# Tuning a nanobody against a Campylobacterales glyoxalase-domain protein

The target is a glyoxalase/fosfomycin resistance/dioxygenase domain-containing protein from Campylobacterales.

Target sequence: MKAITLNLAVKDIKETIKYYKENFDFEVQMLVDESKTIFDTQIKEELNYVWAMIHKDNVSLMLQSIESLKEDVGEFFQNLGASLTMYIEVENVDELYLKIKDKVTIYKEIETTWYGQKEFYIKDINGYILGFTSKNS

Starting nanobody, numbered sequentially: QVQLVESGGGLVQAGGSLRLSCAASGSTDSIVYMGWYRQAPGKERELVAAINTFLRAIYYADSVKGRFTISRDNAKNTVYLQMNSLKPEDTAVYYCAALLLNESPYYWGQGTQVTVSS

Computed backbone of the complex, before any changes:
Amino acid sequence: MKAITLNLAVKDIKETIKYYKENFDFEVQMLVDESKTIFDTQIKEELNYVWAMIHKDNVSLMLQSIESLKEDVGEFFQNLGASLTMYIEVENVDELYLKIKDKVTIYKEIETTWYGQKEFYIKDINGYILGFTSKNS
Amino acid sequence: QVQLVESGGGLVQAGGSLRLSCAASGSTDSIVYMGWYRQAPGKERELVAAINTFLRAIYYADSVKGRFTISRDNAKNTVYLQMNSLKPEDTAVYYCAALLLNESPYYWGQGTQVTVSS
Repeated sequence: MKAITLNLAVKDIKETIKYYKENFDFEVQMLVDESKTIFDTQIKEELNYVWAMIHKDNVSLMLQSIESLKEDVGEFFQNLGASLTMYIEVENVDELYLKIKDKVTIYKEIETTWYGQKEFYIKDINGYILGFTSKNS
Repeated sequence: QVQLVESGGGLVQAGGSLRLSCAASGSTDSIVYMGWYRQAPGKERELVAAINTFLRAIYYADSVKGRFTISRDNAKNTVYLQMNSLKPEDTAVYYCAALLLNESPYYWGQGTQVTVSS
């Protein structure tokens, strides 16, 4: 086993990209349109997309439209989101919290864990739970 | 990380054919995208044809549709570009590129020259 990469079912590829860029500085690496015949590296507002790969530093996520993912893997979920959390190490969790706390849905407020790390959790635009932490809390 | 090696370039008469190969080596398991780009003298590098291996989707630039065919050897991490009905305007250095999951930069080969004489 060499790597794991999440593929998130999302309601709207363009809206999710904009949400992740605005709040977490993710950038697009690749976009594929709904006909699967146009590959882009920047959003074209007139197109509808079926899949994207976004990244921040060494972290990548795949986003796939609900209908496209159901065609690929079948219907395995009733609602968006998951019974899992994403736990993400960042350089400075306090700086991130201050930047986004008024722009996102906070799921758990920032706190120091019993093992000495600061963390907070948000619920994203599609219902996925992201936890953020940094060392030196 | 991966290394990409292009081969199959050369000199060919207009109307002729060439087959380019791009062999990937190293940490190839995470490749999600392989594409052929070309750059003619004094021009910007352009995407010619590509495969998204996750979606099993294929792209062709309008200038090559119906003449070029991209394919992949599933047993090897090798991508081919079959170039038919070649024109002088297809003359360029052809580069292979790859995008890997969990790695930010696109990887590039050294390029192979294709020259189409009139």

Nothing here is measured in a lab: every structure and every outcome is a computed prediction.

## 1. Is D29R with N52D harmful or helpful?

Very harmful, the prediction suggests. In the starting binder, D29 in CDR1 forms a salt bridge with target K2, and N52 in CDR2 rests against target F39. The variant has no reliable pose, but either a positive charge facing lysine or a negative charge against a phenyl ring could be costly.

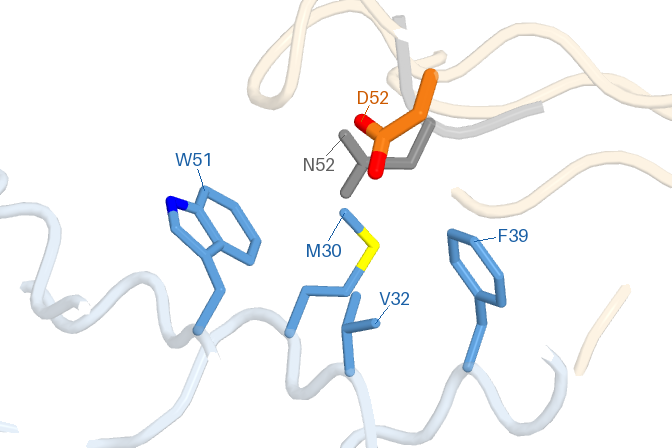
N52D near target M30, V32, F39 and W51, with the old side chain gray, the new one orange and the target's residues blue. In every panel, a dashed line is a polar contact in that particular model; a bond that most other predictions lack is treated as absent in the text.

## 2. Would I regret ordering L101W with Y106F?

Probably; predicted binding gets worse. In CDR3, L101 lies against target T5, M53 and M62, while Y106 touches target M30 and hydrogen-bonds to the target's Q29 backbone. The new placement is uncertain. Tryptophan may be too bulky, and phenylalanine lacks tyrosine's hydrogen-bonding hydroxyl.

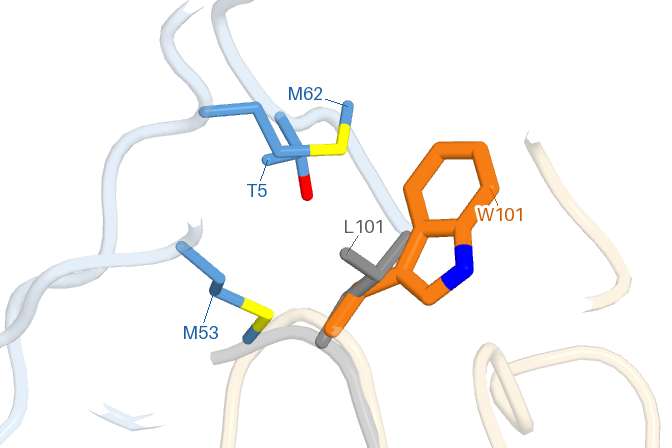
L101W with target T5, M53 and M62.

## 3. How does L101T with E103D stack up against the incumbent?

Ahead of it on predicted binding, so this variant becomes the incumbent. Binder T101 gives up leucine's packing on target M53 and M62, but stays against target T5 and adds a hydrogen bond to it. Binder D103 loses glutamate's backbone hydrogen bond to target Q29 and only grazes the surface. Pairing threonine with threonine may be the benefit, though neither mutation is tested alone.

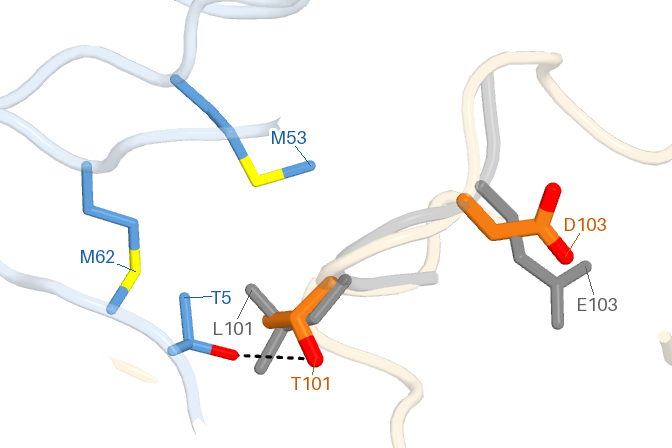
L101T and E103D with target T5, M53 and M62.

## 4. Does A50N with N52I weaken the interaction?

Yes, the modelled interaction weakens sharply. Both original CDR2 residues sit against target F39, and the variant finds no convincing fit. There may be little room around that ring for a larger or branched side chain.

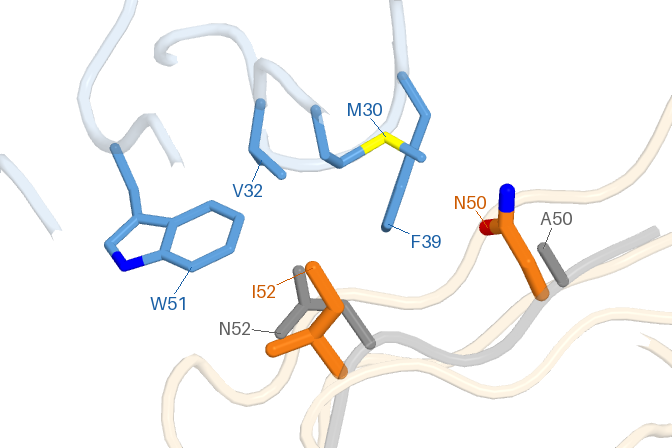
N52I and A50N with target M30, V32, F39 and W51.

## 5. If made, would the D29W and A50W variant lose grip?

Yes, its grip is expected to loosen greatly. D29W removes the charge that pairs with target K2, and A50W puts a large ring system where a methyl group meets target F39. Lost attraction and crowding are both plausible, though no dependable pose confirms either.

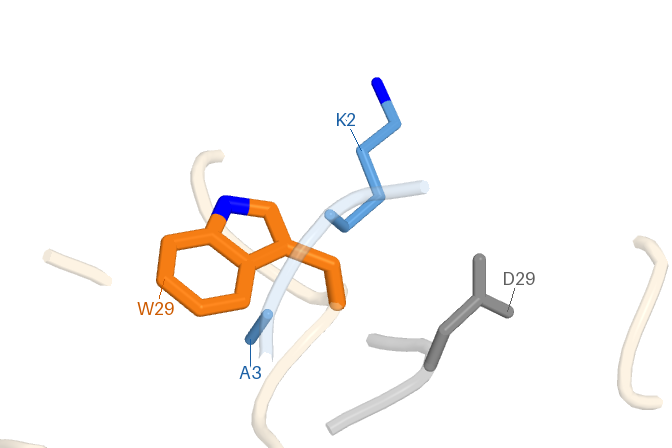
D29W with target K2 and A3.

## 6. True or false: Y33N, N102G, S104G and P105H together would cost binding?

False; predicted binding improves, and all four carry forward. In CDR3, P105 only brushes target Q29, whereas H105 hydrogen-bonds to target N58 and the D57 backbone. Binder G104 gives up serine's bond to that same backbone but keeps its main-chain bond to target Q29.

Binder G102 loses asparagine's hydrogen bonds to target I4 and T5, and N33 in CDR1 keeps target M30 while letting go of F39. Elsewhere, binder A57 and Y59 gain packing on target K36 and I38, respectively. The glycines may let CDR3 settle with histidine facing the polar target loop, but the contributions cannot be separated.

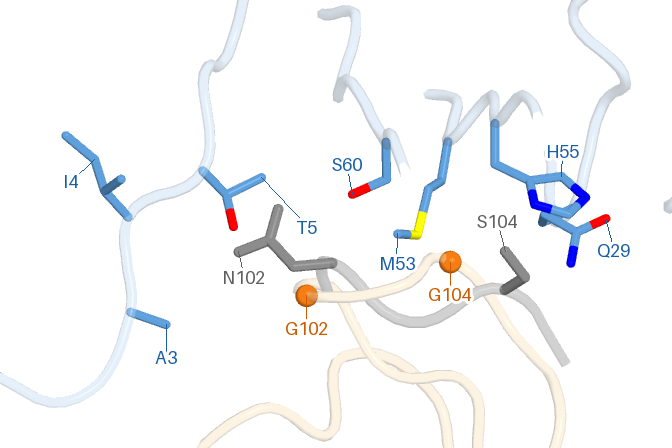
S104G and N102G with target I4, T5, Q29, H55 and S60.

## 7. Is combining V32L, L100I, G104N and Y106H harmful or helpful?

Strongly harmful, by prediction. In the incumbent, binder V32 meets target W51 and M53, L100 skims target M53, and G104 and Y106 hydrogen-bond to target Q29. With no trustworthy new pose, the cause is unclear; leucine might crowd its site, or CDR3 might need glycine's flexibility.

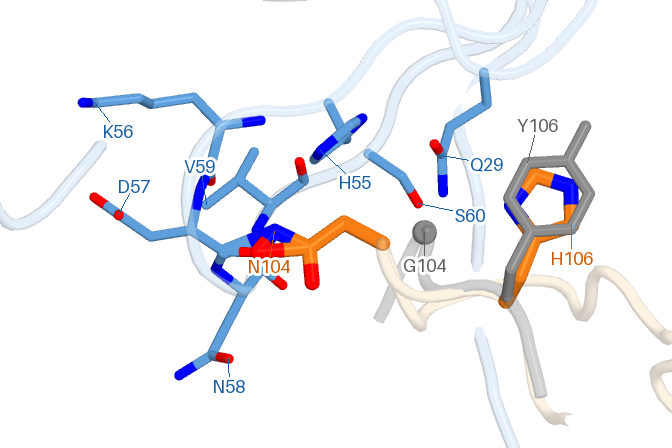
G104N and Y106H with target Q29, H55, D57 and N58.

## 8. Would I regret ordering I58F, Y59F, T101I and D103E together?

Probably; computed binding declines. In CDR2, F58 and F59 keep their predecessors' contacts. In CDR3, I101 loses the hydrogen bond to target T5 and the incumbent's packing on target M53, while E103 gains a backbone bond to target S60. Binder F54 also leaves target N7, and binder H105 releases target D57. The result fits a useful hydroxyl at position 101, without proving it.

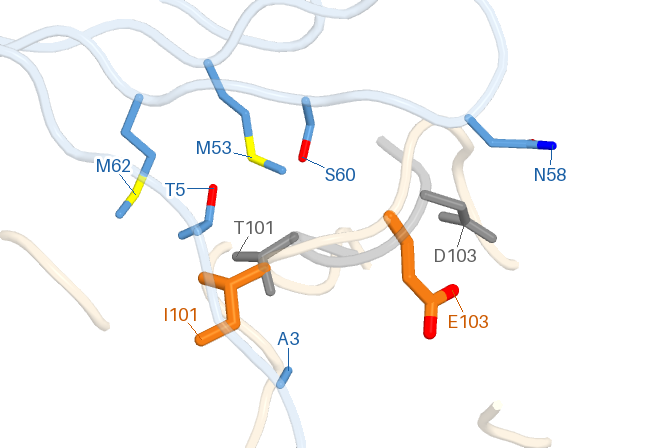
T101I and D103E with target T5, M53 and S60.

## 9. How does L55R with Y106L compare with the incumbent?

Far behind on predicted binding. L55 in CDR2 covers a hydrophobic patch formed by the target's V32 and W51, which probably suits a charged arginine poorly. Leucine at binder position 106 also cannot replace tyrosine's side-chain hydrogen bonding at target Q29. The variant's own contacts remain uncertain.

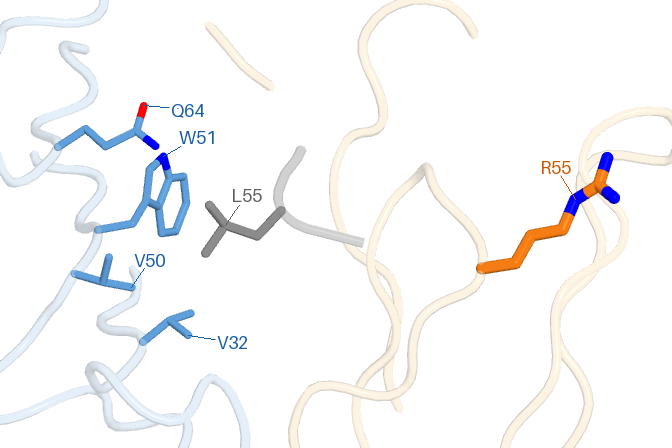
L55R laid onto the earlier design's pose, with target V32, V50, W51 and Q64.

## 10. Does V32W with A57Y weaken the interaction?

Yes, and the predicted loss is large. Binder V32 tucks against target W51 and M53, and binder A57 against target K36 and F39. The variant cannot be placed with confidence, perhaps because aromatic rings overfill sites that suit small side chains.

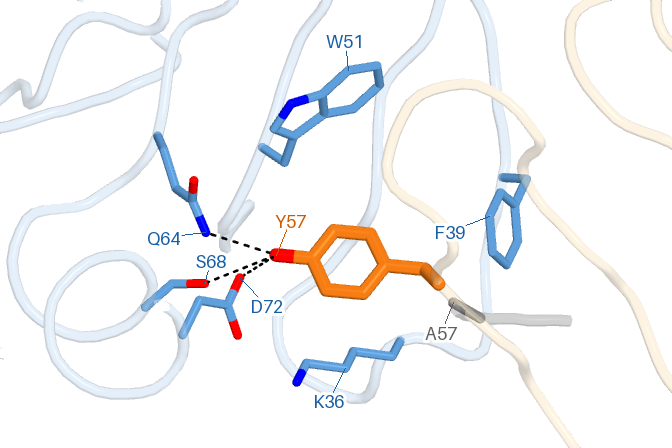
A57Y with target K36, F39 and W51.

## 11. Would a variant with F54R and Y106F lose its hold?

Yes, its modelled hold is much looser. F54 in CDR2 contacts target N7, W51 and M62. Arginine keeps only W51 of these, adding a hydrogen bond to target Q64 and a salt bridge to target D72. Binder F106 still touches target Q29 but no longer bonds to it, and binder T101 loses its bond to target T5. The new polar contacts apparently fail to repay those losses.

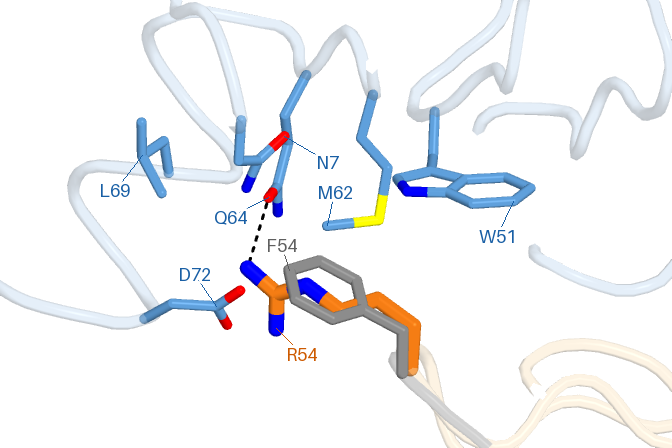
F54R with target N7, W51, M62, Q64 and D72.

## 12. True or false: M34I with G102L would sacrifice some binding?

False; it gains predicted binding and becomes the incumbent. Position 34 in CDR1 makes no lasting target contact with either side chain. Binder L102 grazes target N58 and S60, as glycine does, and now A3 too, while binder F54 loses target N7. These contacts do not explain the gain.

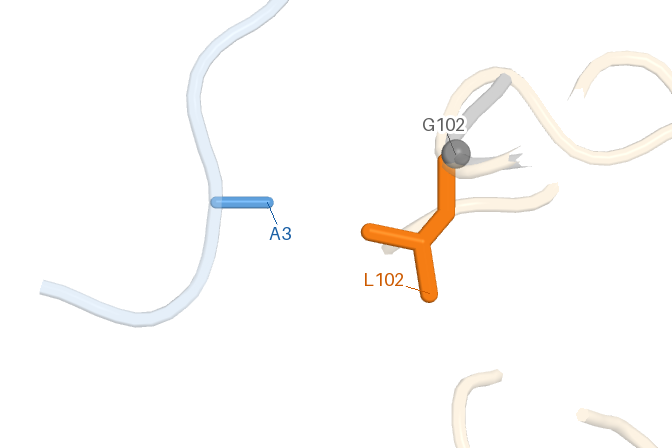
G102L with target A3.

## 13. Is V32E with L102S harmful or helpful?

Harmful, the computation suggests. Binder E32 keeps valine's packing on target W51 and M53 and reaches M62, while binder S102 loses the faint touch on target A3. Binder D29 and F54 gain packing on target K2 and Q64, respectively, but binder A57 leaves target K36. Placing a carboxylate among hydrophobic side chains may cost more than the added contacts return.

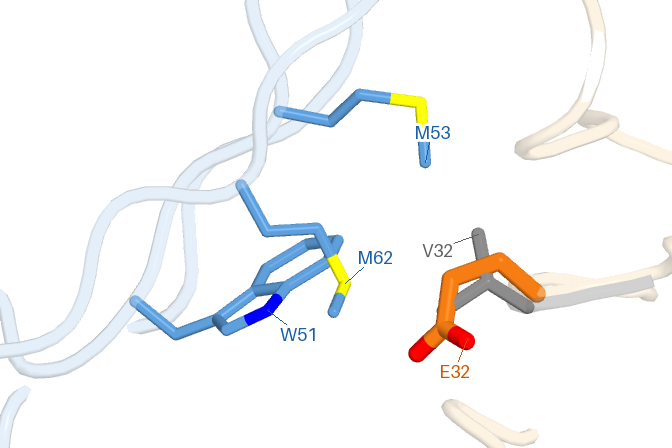
V32E with target W51, M53 and M62.

## 14. Would I regret ordering F54V with L100F?

Probably; binding is expected to drop. Binder V54 still reaches target M62 but loses W51, and binder F100 skims target M53 just as leucine does. Binder A57 loses target K36, although binder D29 gains packing on target K2 and binder D103 a backbone bond to target H55. The missing aromatic contact with W51 is a plausible cause.

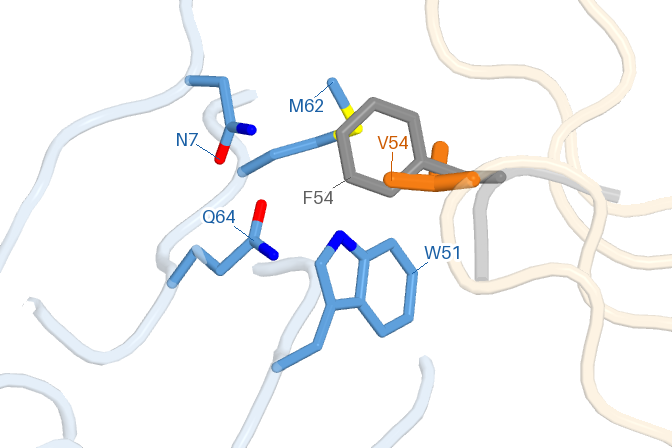
F54V with target N7, W51, M62 and Q64.

## 15. How does N52V with A57V stack up against the incumbent?

Far behind it in the prediction. Both valines keep the old contacts, with target F39 and, for V57, target K36. However, binder A50 loses target F39 and binder N33 loses target M30, even as binder D29, F54 and Y59 gain packing on target K2, N7 and T37, respectively. Branched side chains may nudge the binder out of its close fit around F39.

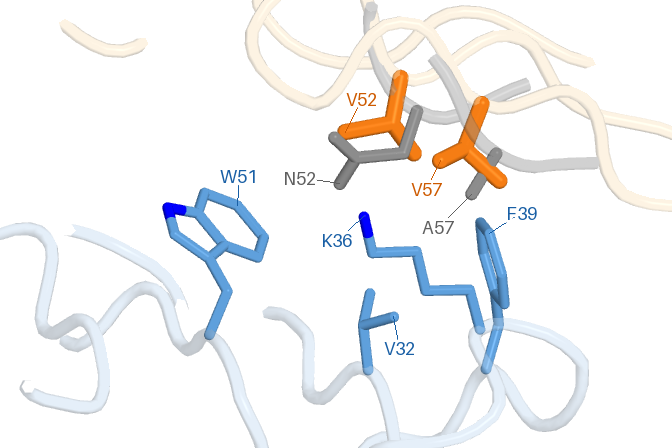
A57V and N52V with target V32, K36, F39 and W51.

## What this target wants from a binder

The best design is variant 12, predicted to bind far better than the start. It carries Y33N, M34I, L101T, N102L, E103D, S104G and P105H.

Final sequence: QVQLVESGGGLVQAGGSLRLSCAASGSTDSIVNIGWYRQAPGKERELVAAINTFLRAIYYADSVKGRFTISRDNAKNTVYLQMNSLKPEDTAVYYCAALLTLDGHYYWGQGTQVTVSS

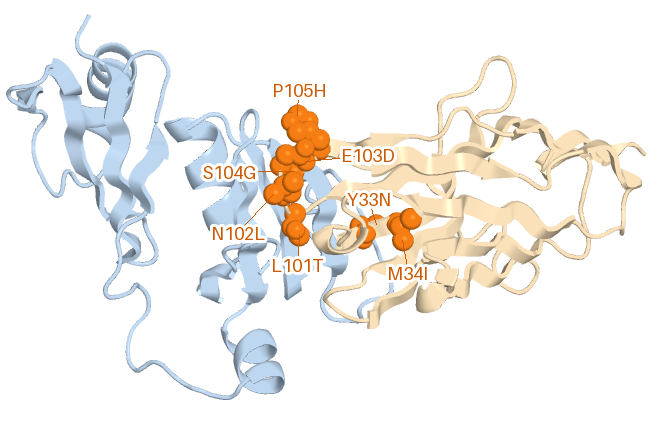
The final complex, with the target pale blue, the binder pale orange and side chains that differ from the start as orange spheres.

Every variant combines mutations, so preferences at single positions are inferences. The predictions favor hydrophobic cover for the target strands around W51, M53 and M62: a compact V32, an aromatic F54, and aliphatic L55 and L99 on the binder. Around the target's F39 loop, they favor the binder's small A50 and A57 and its neutral N52, with Y59 alongside.

The remaining contacts are more polar. The favored binder pairs acidic D29 with target K2, the T101 hydroxyl with target T5, G104 and Y106 with target Q29, and H105 with target D57 and N58.

The predictions argue against charges at binder positions 32, 52, 54 and 55, added bulk at 32, bulk or branching around target F39, and giving up the hydroxyls of binder T101 and Y106.